# Shaping a nanobody against a DUF5680 domain-containing protein

The starting design is a 125-residue nanobody that meets its target mainly through a long CDR3 loop, with further contacts from CDR1, CDR2 and the framework. The target is a DUF5680 domain-containing protein, possibly just one domain of it. Every structure and every effect on binding described here comes from computation, not from experiment.

Target sequence: MGSKPSSSGPAASYVGGGAVRPSSRPGSHDVGHDEGEWRYLDSYYGGTDFLGQEAVWRAGTPAWVMNYYGRILRPDLTDAATAGAVIKQSLSALYREGRFLGGFEHRVGRYRYIDASDGTVGSFTGLERILVDGIEVYRLDYHGGLVRA

Starting nanobody: EVQLVESGGGLVEAGGSLRLSCVASGLTGSILIMAWFRQVPGQEREFVSHIGIIDDSTYYADSVKGRFTISRDNAKNAMYLQMNELKPDDTAVYYCAAFRLVRGLRHVGEPLAFWGQGTQVTVSS

Backbone model:
Amino acid sequence: MGSKPSSSGPAASYVGGGAVRPSSRPGSHDVGHDEGEWRYLDSYYGGTDFLGQEAVWRAGTPAWVMNYYGRILRPDLTDAATAGAVIKQSLSALYREGRFLGGFEHRVGRYRYIDASDGTVGSFTGLERILVDGIEVYRLDYHGGLVRA
Amino acid sequence: EVQLVESGGGLVEAGGSLRLSCVASGLTGSILIMAWFRQVPGQEREFVSHIGIIDDSTYYADSVKGRFTISRDNAKNAMYLQMNELKPDDTAVYYCAAFRLVRGLRHVGEPLAFWGQGTQVTVSS
Repeated sequence: MGSKPSSSGPAASYVGGGAVRPSSRPGSHDVGHDEGEWRYLDSYYGGTDFLGQEAVWRAGTPAWVMNYYGRILRPDLTDAATAGAVIKQSLSALYREGRFLGGFEHRVGRYRYIDASDGTVGSFTGLERILVDGIEVYRLDYHGGLVRA
Repeated sequence: EVQLVESGGGLVEAGGSLRLSCVASGLTGSILIMAWFRQVPGQEREFVSHIGIIDDSTYYADSVKGRFTISRDNAKNAMYLQMNELKPDDTAVYYCAAFRLVRGLRHVGEPLAFWGQGTQVTVSS
């Protein structure tokens, strides 16, 4: 049971990025959120390089999933903490635009975040990259969409 | 920013009908589900109905099946709950909710759920 939503807050209430959950598979890192009959889980392996899946269930039935695989390509030029900070700032800007899929670029200092995708939220593929001085230092491939029972 | 505003609540006699509306703004690309919940003071919030934004699939709590119908109008960016055959047990504050997709949740502290302020429905016997 995660955190409870605000009982009577403003038009939108902040819930946070989800709660750390017990591993669903040996060695996984899990972050989840439950809201009524809706479940969200992000479960991944690794840290510097990582592979994972985000999933949403409706009334116990899987409804939407996205796989992802992220890599630090140039550990001489960046590391997981720096890439993570760039990703955090860039995704926050992306969500301020009301966007989920790519077609988005954002600069964080010397870093250029680029996210490109094909398709729709219902079925998509995409690629997230970070460049520093024109050099690709981080790459994440993703794909997902609706699933039918 | 996602904002949800409910309307259509009120006082109605048992057996009557009401139609709730939820007008949303800021819904672009990331909302997967919109929903109605209800709450009686001193009790936990109870699921009433969901509608999938992408596929228009609908789901209902057993207590309202056959009496309530959820729908939406993309042109008006609105969701509706048609409530028929109302019973005193349906008395509650009704909340509109939206659940968004957030990728990279381990990196960002973005909210996953948005809630309206609620609209009171009172069913008299």

Residues are numbered sequentially along each chain, not by an antibody scheme. CDR3 lies between the target's strands and a helical stretch that includes I87, K88, L91 and Y95. CDR1 reaches the loop around target F100, while CDR2 sits near target W38 and R58. All mutations are in the binder, and each mutant is built on and compared with the working design, the best one so far.

## S to V at position 57, R to T at position 103

Predicted affinity falls sharply, and the mutant has no reliable docked arrangement. Binder S57 in CDR2 only grazes target R58. Binder R103 in CDR3, however, forms salt bridges with target D115 and E128, lies against M66, F100 and Y142, and hydrogen bonds to the backbone of F100. Threonine has neither the reach nor the charge for this, making it the likelier cause. The starting design stays.

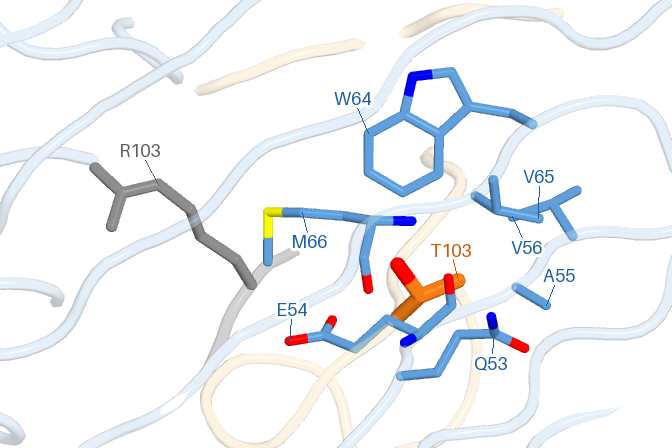
R to T at position 103, overlaid on the earlier pose near target E54, W64 and M66, with the old side chain gray, the new one orange and target residues blue. In every panel, a dashed line is a polar contact in that particular model; the description keeps to bonds found in a majority of the models.

## H to L at position 50, L to E at position 101, H to D at position 107

The calculation strongly disfavors this mutant and cannot place it with confidence. In the working design, H50 in CDR2 hydrogen bonds to target W38, which a leucine side chain cannot do. In CDR3, L101 rests on target W64 and F100, and H107 on target I87 and K88. Acids in these largely nonpolar surroundings are plausibly costly to bury. None of the mutations is kept.

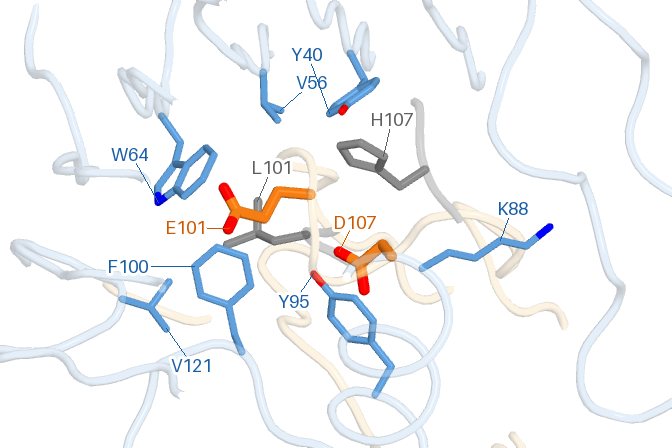
L to E at position 101 and H to D at position 107, overlaid on the earlier pose near target W64, K88 and F100.

## G to E at position 29, H to F at position 107

Predicted affinity rises. Where glycine in CDR1 hardly reaches the target, E29 lies against target F100 and hydrogen bonds to the backbone of F100 and L101. In CDR3, F107 retains histidine's contacts with target I87 and K88 and adds G84, a sensible fit for a nonpolar ring on a helix surface. Binder T28 loses its hydrogen bond to target G98. Either mutation may supply the gain, and both enter the working design.

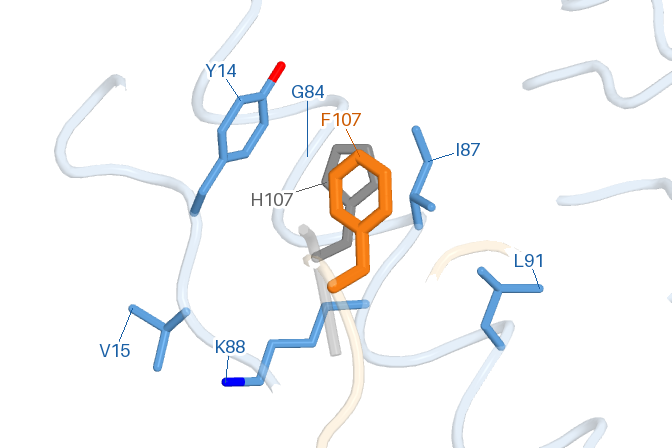
H to F at position 107, with target G84, I87, K88 and L91.

## R to Y at position 103, E to Y at position 110

This CDR3 mutant comes out far behind in the prediction, with no dependable pose. Tyrosine at 103 is large but neutral, so it cannot replace arginine's salt bridges to target D115 and E128. The other mutation replaces a glutamate resting on target Y95, and its share of the loss is unknown. Both are dropped.

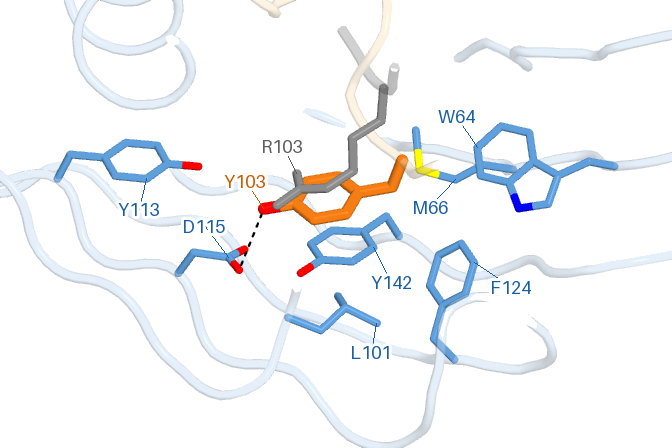
R to Y at position 103, with target M66, D115 and Y142.

## R to Y at position 103, G to E at position 104

The pair is predicted to be very harmful, and again the docking is uncertain. Besides removing arginine's charge, it puts an acid where binder G104 makes a backbone hydrogen bond to target E54, inviting repulsion. The repeated losses with position 103 changed suggest that arginine anchors CDR3, although it is never changed alone. The working design stands.

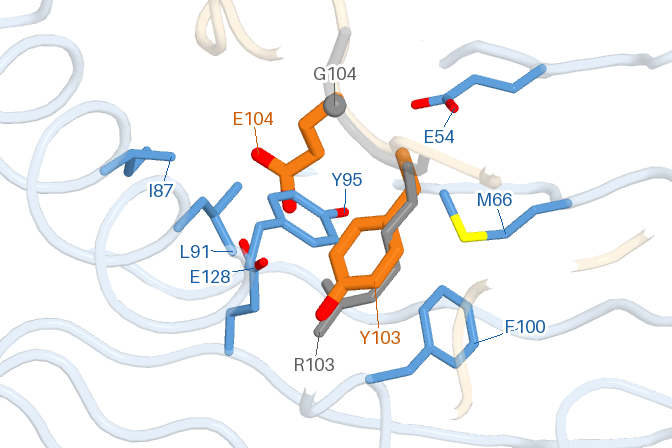
R to Y at position 103 and G to E at position 104, with target E54, M66 and E128.

## E to D at position 29, G to A at position 104

Predicted affinity falls. The shorter D29 in CDR1 still hydrogen bonds to the backbone of target F100, but loses the packing there and the bond to target L101. Binder A104 keeps the backbone bond to target E54, though its methyl group might strain a loop shaped around glycine. The two effects cannot be separated, and neither mutation is retained.

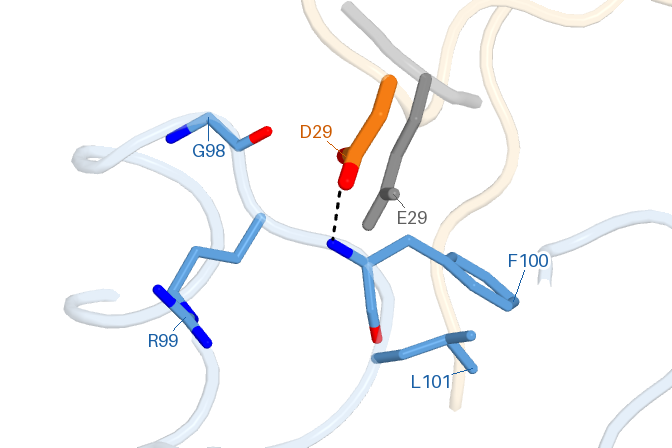
E to D at position 29, with target R99, F100 and L101.

## H to Q at position 50, G to Y at position 109

These mutations are predicted to be harmless, with no clear gain. In CDR2, Q50 touches target W38 as well as R58, which histidine now contacts. In CDR3, Y109 reaches target M1, G2 and G16, where glycine only skims G16 and G17. Contacts with a probably flexible chain end may be worth little. The working design is unchanged.

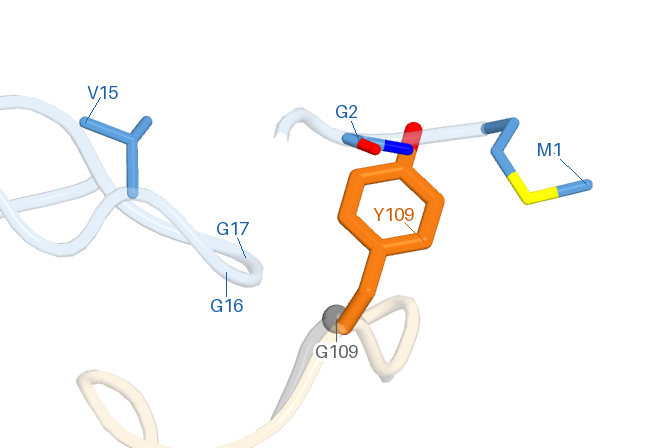
G to Y at position 109, with target M1, G2 and G16.

## Y to Q at position 59, L to Y at position 101

The calculation disfavors this mutant. Binder Q59 in CDR2 touches target A59, as tyrosine does. In CDR3, Y101 keeps leucine's contact with target W64 and spreads onto W38, V56, V121 and L146, but leaves F100. Binder E29 also loses its bond to target L101. The larger ring may sit less well despite touching more, and the pair is set aside.

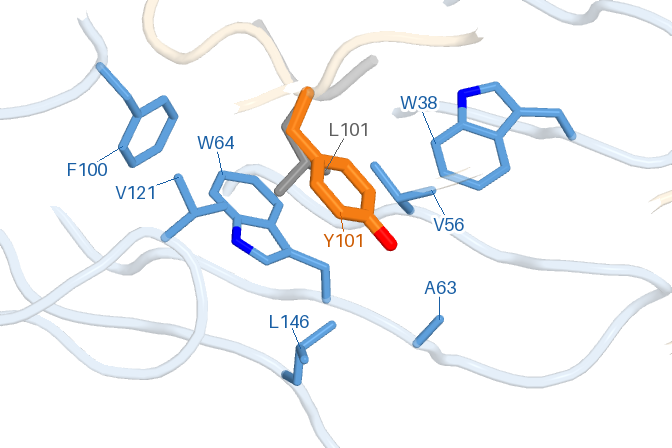
L to Y at position 101, with target W38, V56, W64 and F100.

## I to D at position 33, G to L at position 52

This mutant comes out ahead in the prediction. Isoleucine in CDR1 simply rests on target W38 and R58. D33 preserves those contacts while adding a hydrogen bond to W38 and a salt bridge with R58. In CDR2, L52 also leans on target R58, where glycine has no lasting contact. An acid and a nonpolar neighbor plausibly complement arginine's charged tip and aliphatic stem. Both mutations are carried forward.

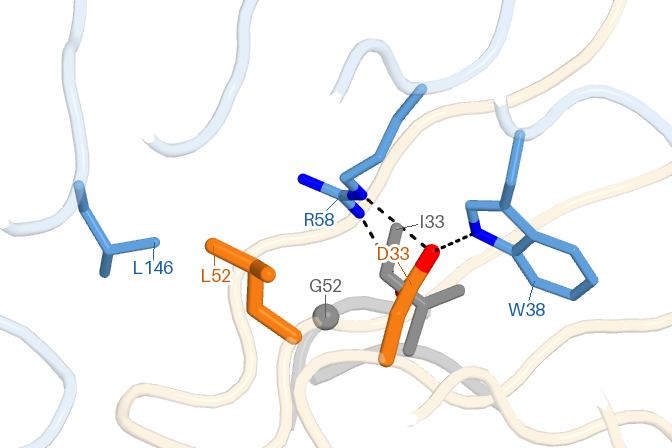
I to D at position 33 and G to L at position 52, with target W38, R58 and L146.

## L to Y at position 105, R to M at position 106, V to Q at position 108

Predicted affinity drops steeply with these CDR3 changes. M106 keeps contact with target Y44 but gives up arginine's salt bridge with D42, contact with V31 and backbone bond with G16. Y105 still meets target G17 and Y40 and adds G18. Q108 remains on target L91 and Y95 and hydrogen bonds to S92, but loses valine's backbone bond with G17. Binder D33 also loses its salt bridge to target R58. The new contacts apparently cannot offset these losses, so the mutant is discarded.

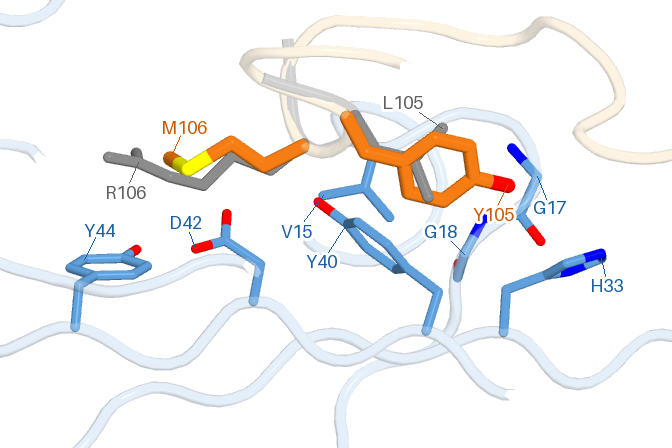
R to M at position 106 and L to Y at position 105, with target G17, Y40, D42 and Y44.

## A to M at position 98, L to M at position 101

This CDR3 pair is strongly disfavored by the calculation. Alanine at 98 brushes target W38, whereas M98 finds no consistent partner. M101 keeps target W64 and F100 but trades V56 for V121, and binder T28 and E29 lose contacts with the target's G98 and F100. These modest shifts do not readily explain so large a loss. Neither methionine is kept.

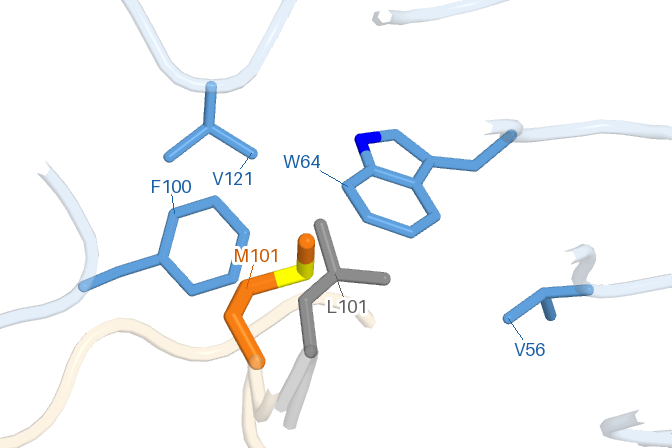
L to M at position 101, with target V56, W64, F100 and V121.

## E to S at position 29, A to D at position 113

The mutant falls behind in the prediction. S29 in CDR1 gives up glutamate's bonds to the backbone of target F100 and L101 and only grazes V121. At the end of CDR3, D113 places a negative charge beside target E35, where alanine makes a simple packing contact. Binder W115 also loses its hydrogen bond to E35. Charge repulsion is a plausible cause, and the working design stays.

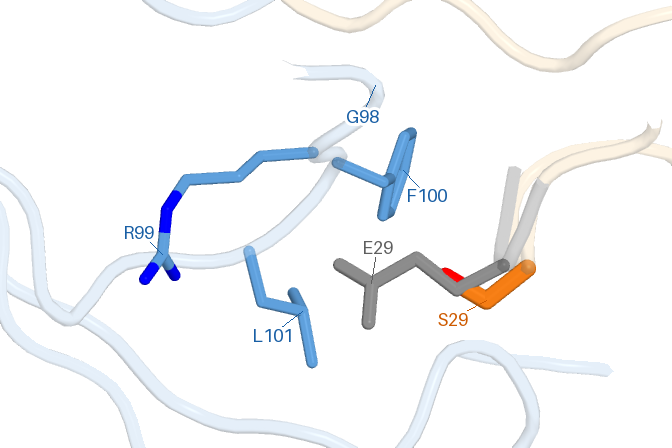
E to S at position 29, with target G98, F100 and L101.

## E to S at position 29, S to N at position 30, P to K at position 111

The calculation favors this combination. S29 again loses the bonds to the target backbone, so they are evidently dispensable here, which points toward D113 in the previous mutant. N30 in CDR1 rests on target F100 as serine does, and neither proline nor lysine at 111 in CDR3 holds a lasting contact. Binder L101 gains target V121, but the contacts do not clearly explain the improvement. All three mutations join the working design.

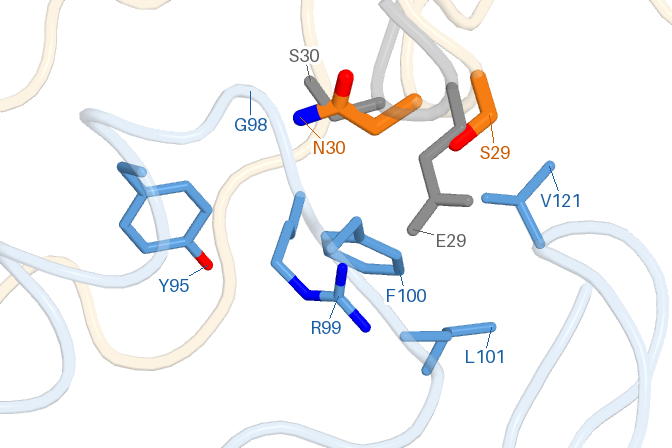
E to S at position 29 and S to N at position 30, with target F100, L101 and V121.

## F to V at position 99, A to Y at position 113

Together these CDR3 mutations are predicted to be very harmful. Phenylalanine at 99 spans target W38 and V56, while the smaller valine reaches only W38. Y113 keeps alanine's contacts with target E35 and W38, adds H33 and D34, and hydrogen bonds to the H33 backbone. A gap at 99 or crowding at 113 could outweigh those additions. The pair is not adopted.

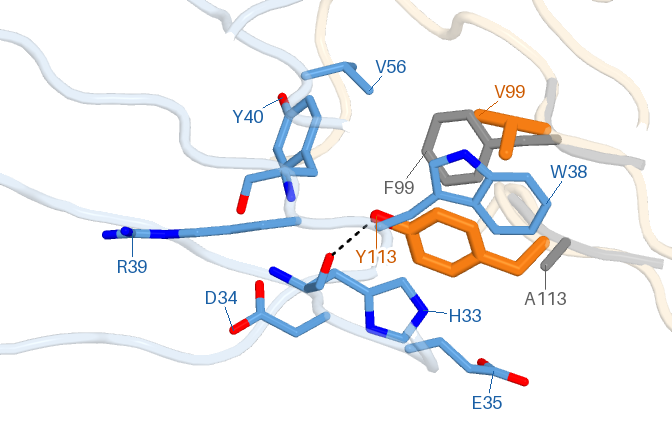
A to Y at position 113 and F to V at position 99, with target H33, E35, W38 and V56.

## L to R at position 101, G to A at position 104

Predicted affinity falls a long way. In CDR3, R101 brings a charge among target V56, W64 and V121 and loses leucine's contact with F100. A104 retains the backbone bond to target E54, while binder L32, D33 and L52 stop packing against target R58. Burying a charge is probably costly, though A104 also appears in an earlier disfavored mutant. Both are left out.

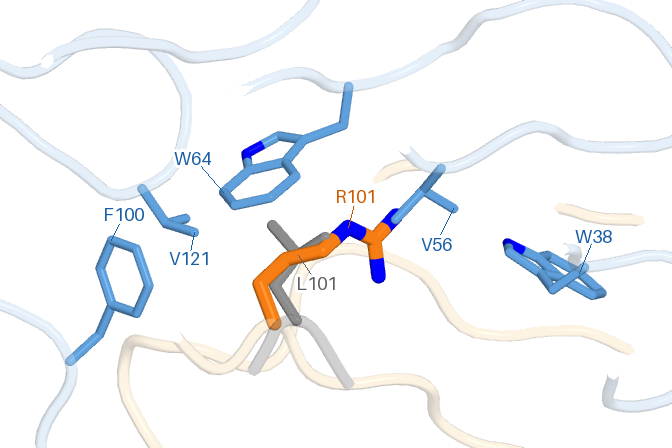
L to R at position 101, with target V56, W64, F100 and V121.

## L to F at position 52, F to R at position 99, V to G at position 102

This mutant is far behind in the prediction, and its pose shifts. F52 in CDR2 extends beyond target R58 to A63 and L146. In CDR3, R99 stays on target W38 and bonds to the R39 backbone but leaves V56, while G102 largely surrenders valine's contact with target Y95. Binder D33 loses its salt bridge to target R58. Weaker nonpolar packing may unseat the loop, and the working design is retained.

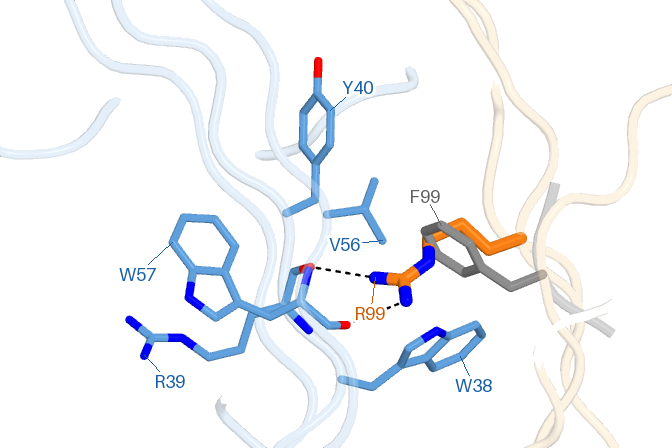
F to R at position 99, with target W38, R39 and V56.

## N to S at position 30, G to L at position 109

Predicted affinity is essentially unchanged. S30 in CDR1 touches target F100 just as asparagine does. L109 in CDR3 settles on target G16, which glycine only skims, and binder H50 trades contact with target W38 for a hydrogen bond to R58. Both mutated positions appear tolerant, but neither change is kept.

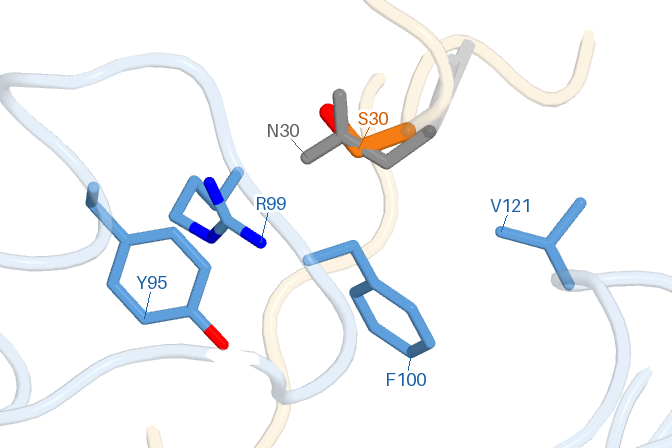
N to S at position 30, with target Y95, R99 and F100.

## What this target wants from a binder

The best design overall carries S29, N30, D33, L52, F107 and K111. It comes out far ahead of the start in the prediction, with a confidently modelled interface.

Final nanobody: EVQLVESGGGLVEAGGSLRLSCVASGLTSNILDMAWFRQVPGQEREFVSHILIIDDSTYYADSVKGRFTISRDNAKNAMYLQMNELKPDDTAVYYCAAFRLVRGLRFVGEKLAFWGQGTQVTVSS

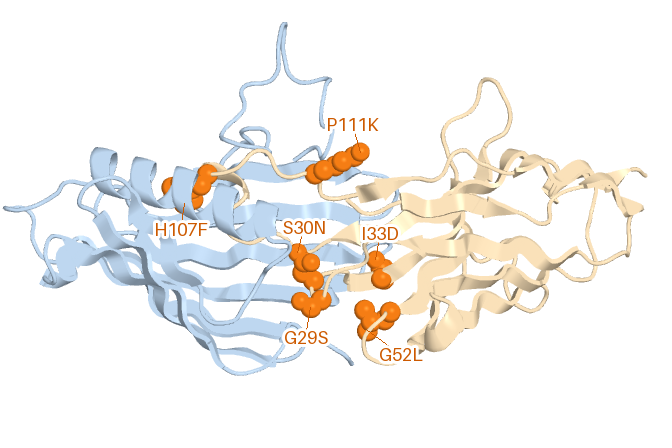
The final complex, with the target pale blue, the binder pale orange and side chains that differ from the start as orange spheres.

Because the mutations come in groups, preferences at single positions are inferences. The predictions favor a CDR3 held by arginines: binder R103 paired with target D115 and E128, and binder R106 with target D42. Around these they favor fitted nonpolar side chains, with F99 on target W38 and V56, L101 among target V56, W64, F100 and V121, and F107 on target I87, K88 and L91. They also favor keeping G104 beside target E54, and valines at 102 and 108 against target Y95. Outside CDR3, the favored pairing is an acid at 33 and leucine at 52, both meeting target R58.

Binder positions 29, 30 and 109 appear more forgiving. The predictions weigh against removing either arginine, replacing L101 with a charged or larger residue, giving up the ring at 99, and placing an acid or bulky ring at 113 near target E35. Added contacts alone are a poor guide, since several mutants gain them and still lose predicted affinity.